# Fitting a helical minibinder to an SMI1/KNR4 family protein

The binder covered a surface of three parts: a largely hydrophobic stretch of β-strands, an aspartate-rich loop on one side, and a helix bearing both greasy and basic side chains on the other. This surface belonged to an SMI1/KNR4 family protein from Limosilactobacillus.

Target sequence: MDKERLRIAKKEELRDQLLKLGWKDIKSFYDGYTFYLRTPDKNEHWLTIVDKGTGKNFSSSFGKDIPLKLYTATMALINQWMMPEEKSWVLFLGKDSDDDGMYLLVDDEGMSIEWAPVSYTTSRLEELKQHYPRLEKVIDLLKMEE

Starting binder: SKIEKVVEELEKIVAKYYENGGSLNEVFHALIALIIDSYADDDELDEEDLKELLEIMKSLLKAYADILKAKKKKQ

Predicted starting complex, target first:
Amino acid sequence: MDKERLRIAKKEELRDQLLKLGWKDIKSFYDGYTFYLRTPDKNEHWLTIVDKGTGKNFSSSFGKDIPLKLYTATMALINQWMMPEEKSWVLFLGKDSDDDGMYLLVDDEGMSIEWAPVSYTTSRLEELKQHYPRLEKVIDLLKMEE
Amino acid sequence: SKIEKVVEELEKIVAKYYENGGSLNEVFHALIALIIDSYADDDELDEEDLKELLEIMKSLLKAYADILKAKKKKQ
């Protein structure tokens, strides 16, 4: 899966979610979107989201009359989008005589030793523990955050 | 240390198995299974005991790492 395509798809998903909350997409650009929302008292609120390959950010200006429910829902969406991906783990087996790391690959077919890092999300490790319940303690003792 | 002496004895067993045409990958899987079964079957083994067993496994892997690494690259 192409990382850039995934990055763009997640940004577009956030855009669609913000539009459903009532934000309007007034301006799009390569790295982001600027949204505007006008309240009945004519205050204007704006929100800009940016996702460059090097990172995500947002900026906003909220008038005093933004509805609390809208503010809370908007910030929850942004917080979810800004959160790092799930923690990434490796199952570390130590270093060999060449100082190269050794890593445990576990999948639905079995186990093997790899000399390149094999990454797991927290969710994937939990799936593996369900598939191999007897490995639970071993996985927890070997895992190291990348 | 106590662990070092146990590792030396296990290395002799592994070396003999390998010399007789055995697979080192099978030895690794057997060691994992042995650790799990020993931990699961002994009410008096705690998490520190499991850590010690895993350190024995890591030491054996280090001792045979060059052979395993070379076979992986050929395949």

The 75-residue binder met the target with its second and third helices. Below, residues numbered above 90 are the target's, and all others are the binder's. Each mutant was built on the running best and compared with it. Every structure and outcome here was computed, and none was measured.

## L50R and D66E

In the binder's third helix, L50 lay against target K137 and L141, while D66 hydrogen-bonded to S97, close to the like charges of D96 and D98. The mutant ranked lower and had no reliable bound structure. Either a charge in a greasy contact or a longer acid beside the loop could have been responsible.

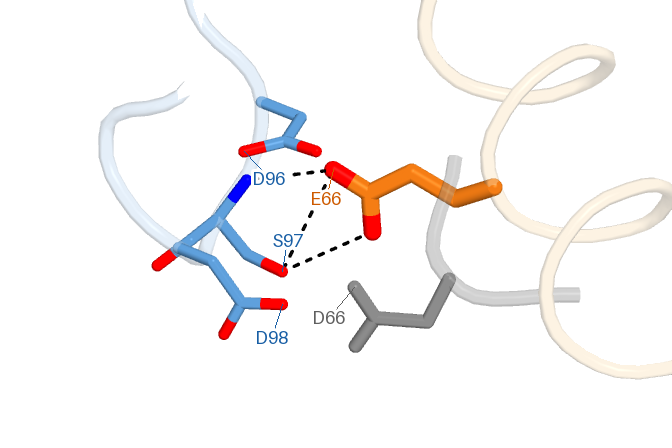
D66E beside target D96, S97 and D98, with the old side chain gray, the new one orange and target residues blue, as in all close-ups. Throughout, dashed lines are the polar contacts of just the one model drawn; the description keeps to bonds found in a majority of the models.

## L50P

Proline alone replaced the leucine touching K137 and L141. It came out behind in the prediction, with the binder's placement uncertain. Proline lacks the amide hydrogen that a helix uses for hydrogen bonding, so it may have distorted the third helix besides removing a hydrophobic contact.

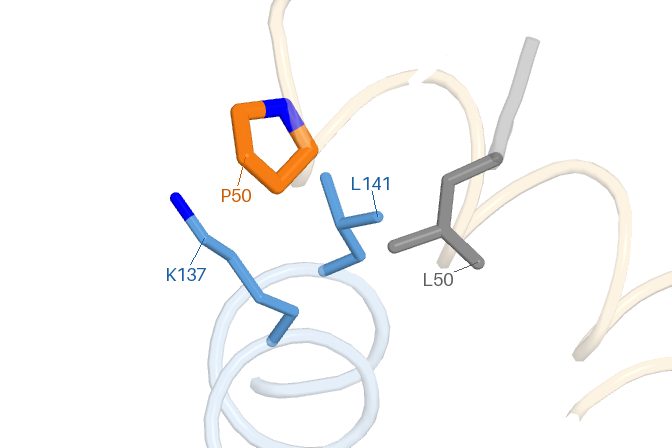
L50P overlaid on the earlier pose, with target K137 and L141.

## F28W and K72M

F28, in the second helix, rested on target I113, and K72, near the end of the third, formed a salt bridge with E114. The ranking was essentially unchanged, and the starting design stayed. W28 still touched I113, M72 made no lasting contact, and binder D41 gained a salt bridge with R134. The E114 pairing seemed dispensable, although the other changes could have offset its loss.

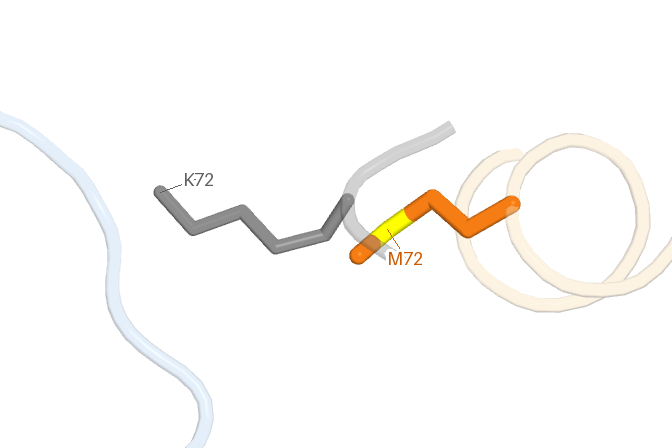
K72M, with the old binder overlaid on the new pose and no target residue near enough to draw.

## L54M

L54, in the third helix, touched L141 on the target helix. Methionine left the prediction about level and was not kept. It contacted V138 and L142 instead, suggesting that a flexible hydrophobic chain could find equivalent packing along the same helix.

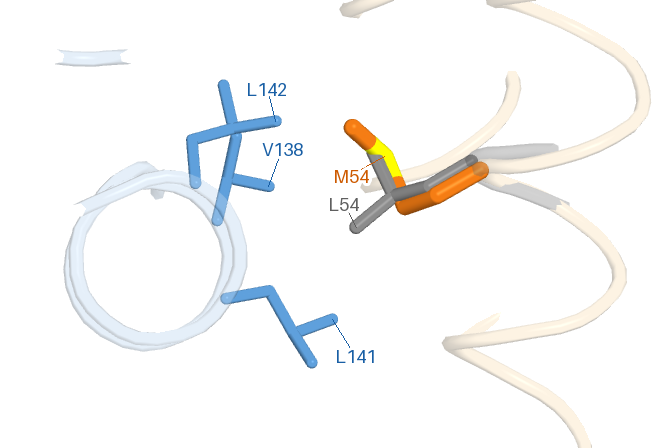
L54M with target V138, L141 and L142.

## L50W and K69M

L50 again gave up its place against K137 and L141. K69, in the third helix, had formed salt bridges with D96, D98 and D100 while lying along W115. The pair was predicted to weaken binding, and no dependable pose emerged. Methionine could not balance the aspartates' charge, and tryptophan may have been too bulky, but their effects could not be separated.

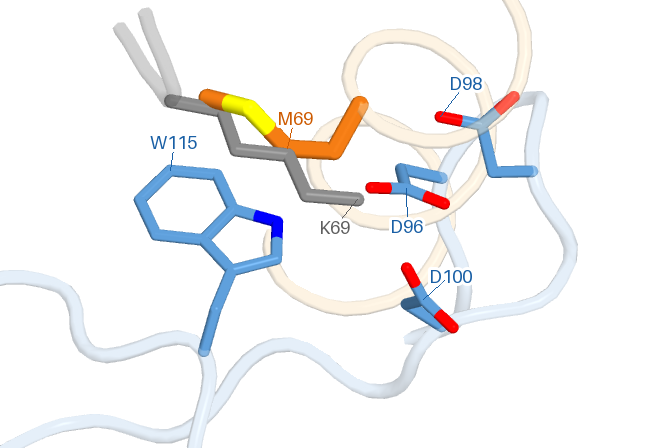
K69M overlaid on the earlier pose, with target D96, D98, D100 and W115.

## K62I

K62, in the third helix, leaned on target D96. Isoleucine brought a predicted loss and left the docking unresolved. A branched hydrocarbon probably made a poorer neighbor for the acidic loop than a flexible, positively charged chain.

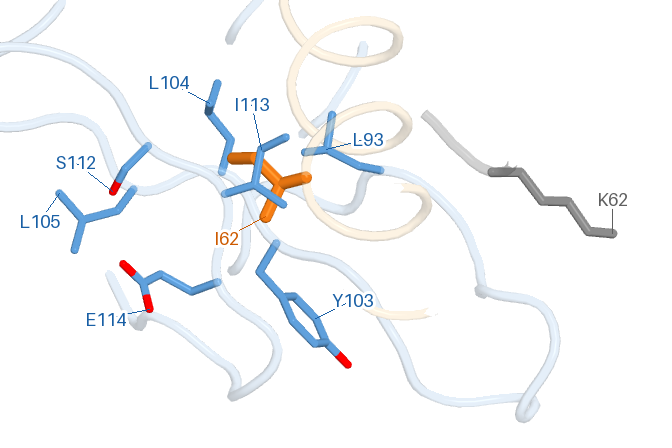
K62I overlaid on the earlier pose, with target residues including L93, L104 and I113.

## I32V and K69V

I32, in the second helix, touched target M111, and K69 engaged the aspartates and W115. Shortening both to valine ranked worse, without a trustworthy complex. Valine offered less reach at position 32 and no charge at 69, and it favors helices only weakly; any of these might have mattered.

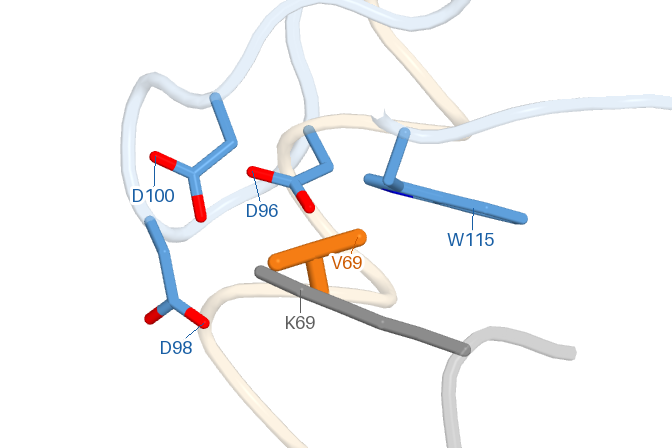
K69V overlaid on the earlier pose, with target D96, D98, D100 and W115.

## K58E and A65D

Along the third helix, K58 lay over target L93 and A65 sat against D96. This mutant came out behind, and the prediction could not place it with confidence. Together the substitutions made the helix more negative near an acidic loop, so repulsion was a plausible cause.

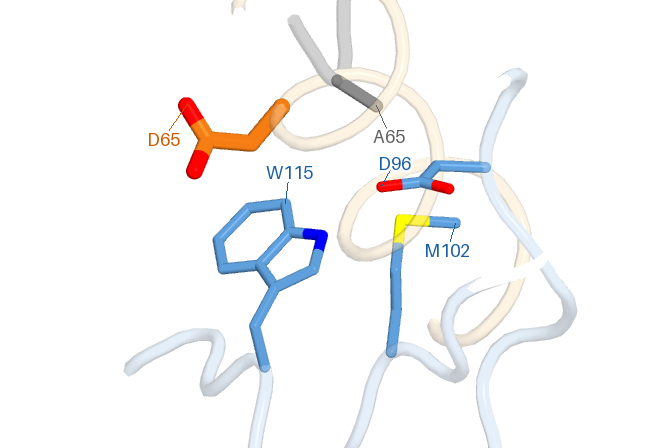
A65D overlaid on the earlier pose, with target D96, M102 and W115.

## K62R and K69Q

Both lysines faced the loop, K62 touching D96 and K69 bridging to the aspartates beside W115. The result was a predicted loss with no settled binding mode. Arginine preserved its site's charge whereas glutamine did not, casting suspicion on position 69. Still, K69 had only been replaced alongside other residues, and position 62 might have needed lysine's particular shape.

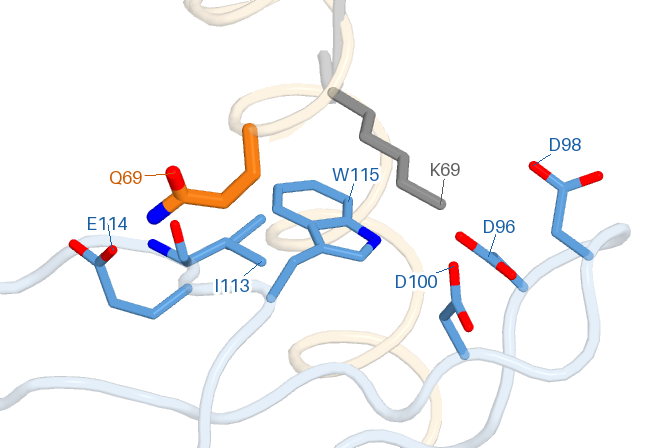
K69Q overlaid on the earlier pose, with target residues including D96, D98, D100 and W115.

## L54Y

Tyrosine took the place of the leucine against target L141. It ranked lower, and its contacts could not be assigned reliably. Since methionine had been tolerated, the site seemed to accept pliable hydrophobic chains more readily than a rigid ring with a polar tip.

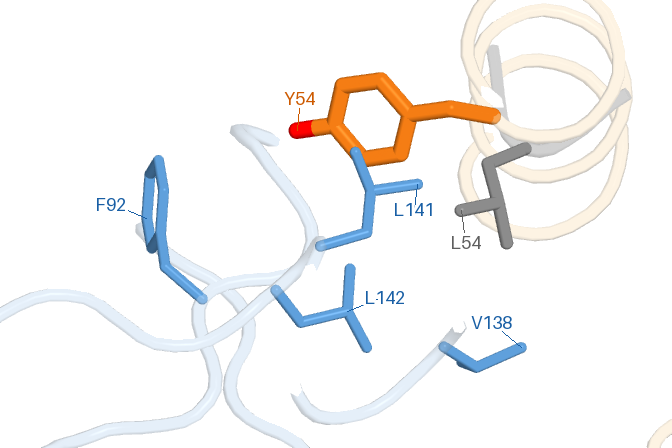
L54Y with target F92, V138, L141 and L142.

## A65I and K72N

A65 adjoined target D96, and K72 paired with E114. The mutant was predicted to weaken binding, and its orientation was doubtful. K72 had been replaced earlier without a net cost, so crowding at position 65 was the likelier explanation, though asparagine's poor fit to helices could also have contributed.

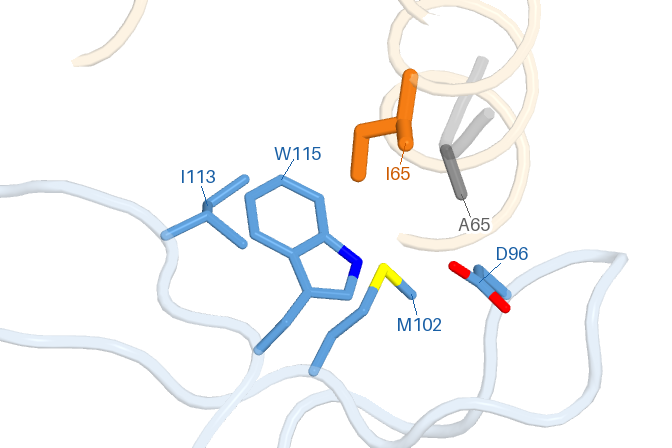
A65I with target D96, M102, I113 and W115.

## D66E

This time the aspartate that hydrogen-bonded to target S97 was lengthened on its own. The mutant ranked worse and yielded no convincing pose. The added methylene may have spoiled that bond or moved the charge nearer D96 and D98. D66E thus sufficed for a loss, leaving the effect of its earlier partner, L50R, unknown.

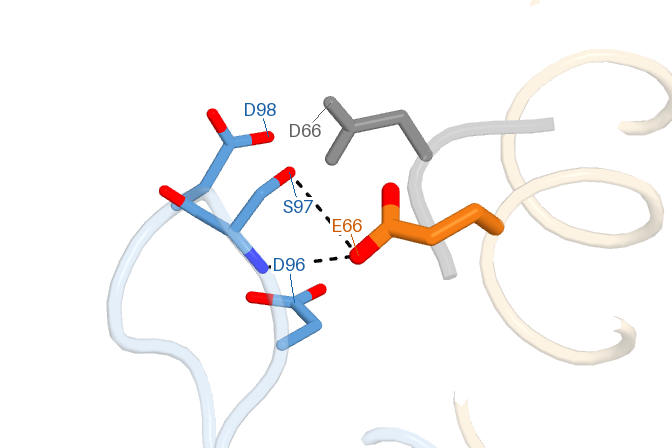
D66E with target D96, S97 and D98.

## L61A and L68A

In the third helix, L61 covered target L93, M102 and I113, and L68 rested on W115. Trimming both came out behind in the prediction, with no well-defined complex. Alanine suits a helix, so the loss probably reflected the missing hydrophobic surface.

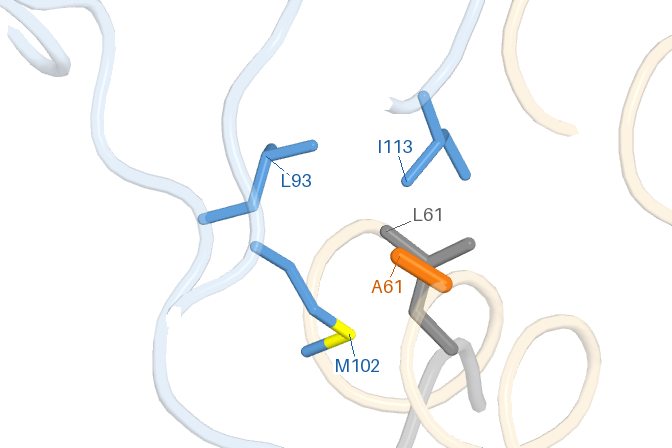
L61A with target L93, M102 and I113.

## L61Q

Only the leucine over L93, M102 and I113 changed here. Glutamine gave a predicted loss, and the binder's position was again unclear. Its size resembles leucine's, but its amide is costly to bury, so this site apparently needed nonpolar bulk in the starting design.

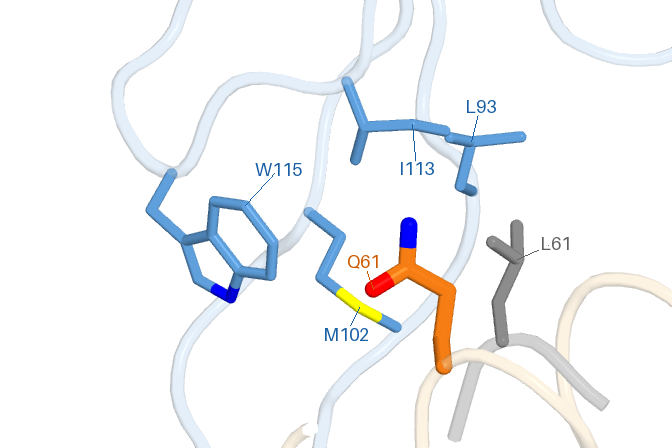
L61Q with target L93, M102, I113 and W115.

## A40E

A40, in the second helix, had no persistent contact with the target. Glutamate was predicted to strengthen binding, and this mutant became the running best. E40 lay against target R134 and formed a salt bridge with it. Binder D37, a helical turn away, had paired with that arginine from the start, and the gain probably came from supplying another acid within its reach.

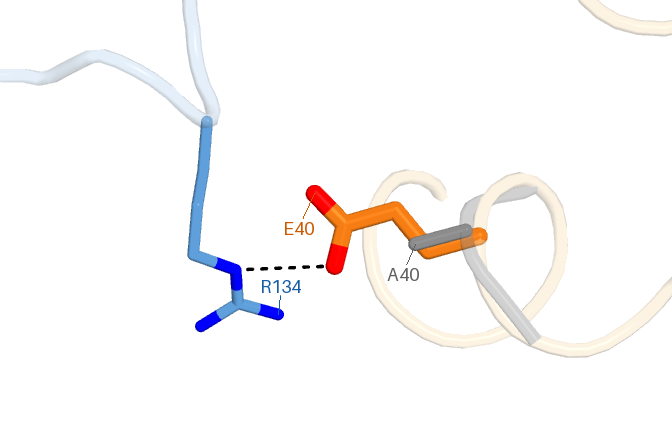
A40E with target R134.

## V27L and I56V

Neither V27, in the second helix, nor I56, in the third, touched the target steadily. The mutant ranked far higher and became the running best, carrying E40 along.

The new side chains made no steady target contact either, yet the interface shifted. Binder L24 now met I113 and W115, and N25 met S112. I32 left M111, A65 left D96, and D66 no longer sat close to the like charge of D98. Altered packing within the binder may have reseated its helices, but the contacts did not establish a cause or show which substitution mattered.

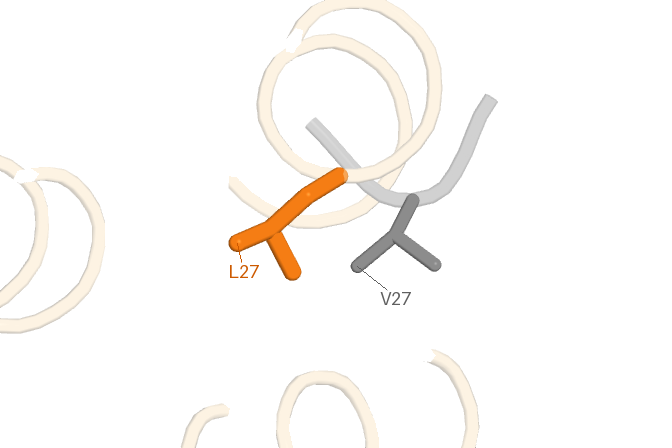
V27L, with no target residue near enough to draw.

## F28L and H29R

In the running best, F28 touched target L93, L104, M111 and I113. Its neighbor H29 lay on M111 and hydrogen-bonded to that residue's backbone. The mutant came out ahead in the prediction, and both substitutions were kept.

L28 retained the ring's partners and added S112, while R29 preserved the contact and hydrogen bond with M111. Binder I32 returned to M111 from V138, and L61 lost touch with I113. The smaller leucine may have let the helix settle onto the strands, although arginine could equally have earned the gain.

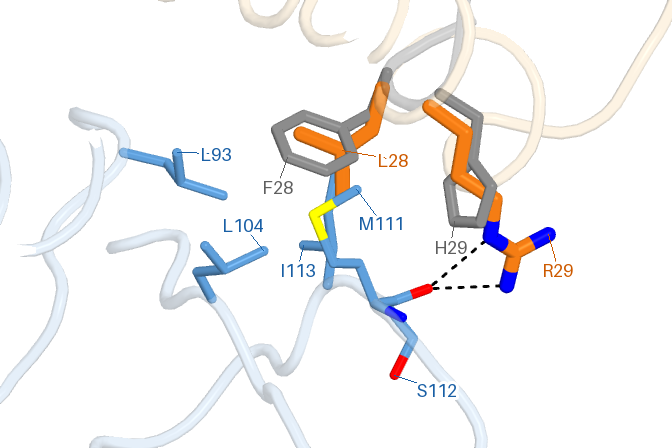
F28L and H29R with target L93, L104, M111, S112 and I113.

## The resulting design

The overall best combined V27L, F28L, H29R, A40E and I56V. It ranked far above the starting design, and its interface was predicted with confidence.

Final binder: SKIEKVVEELEKIVAKYYENGGSLNELLRALIALIIDSYEDDDELDEEDLKELLEVMKSLLKAYADILKAKKKKQ

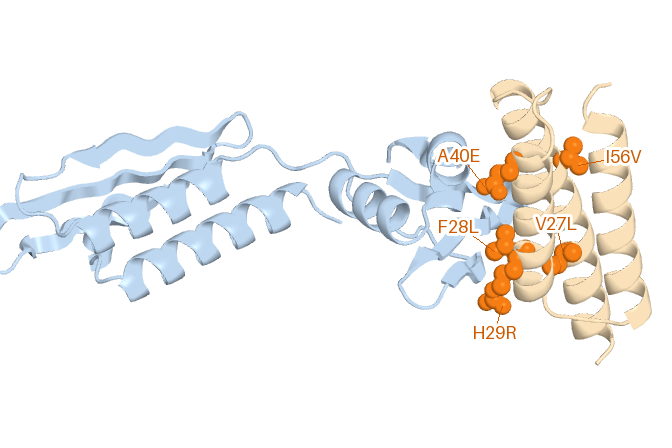
The final complex, with the target pale blue, the binder pale orange and the substituted side chains as orange spheres.

## What this target wants from a binder

Over the strands, the predictions favored hydrophobic side chains at binder positions 24, 28 and 32, covering target L93, L104, M111, I113 and W115. N25 and R29 added hydrogen bonds to the target backbone. Leucine at 61 mattered early on, though it was not among the final contacts.

Along the target helix, they favored acids at 37 and 40 for R134, with E47 pairing with K137. Aliphatic residues at 36, 50 and 54 covered the patch around V138 and L141, and methionine was acceptable at 54. At the acidic loop, the preferred arrangement kept lysines at 62 and 69, a small residue at 65, and aspartate at 66 for S97, although the evidence for 65 and 69 came only from paired substitutions.

The predictions argued against proline at 50, tyrosine at 54, isoleucine at 62, glutamine at 61, glutamate at 66 and, less certainly, extra negative charge near the loop. They also favored attention to residues outside the interface, since the largest predicted gain came from L27 and V56 together, neither of which steadily touched the target.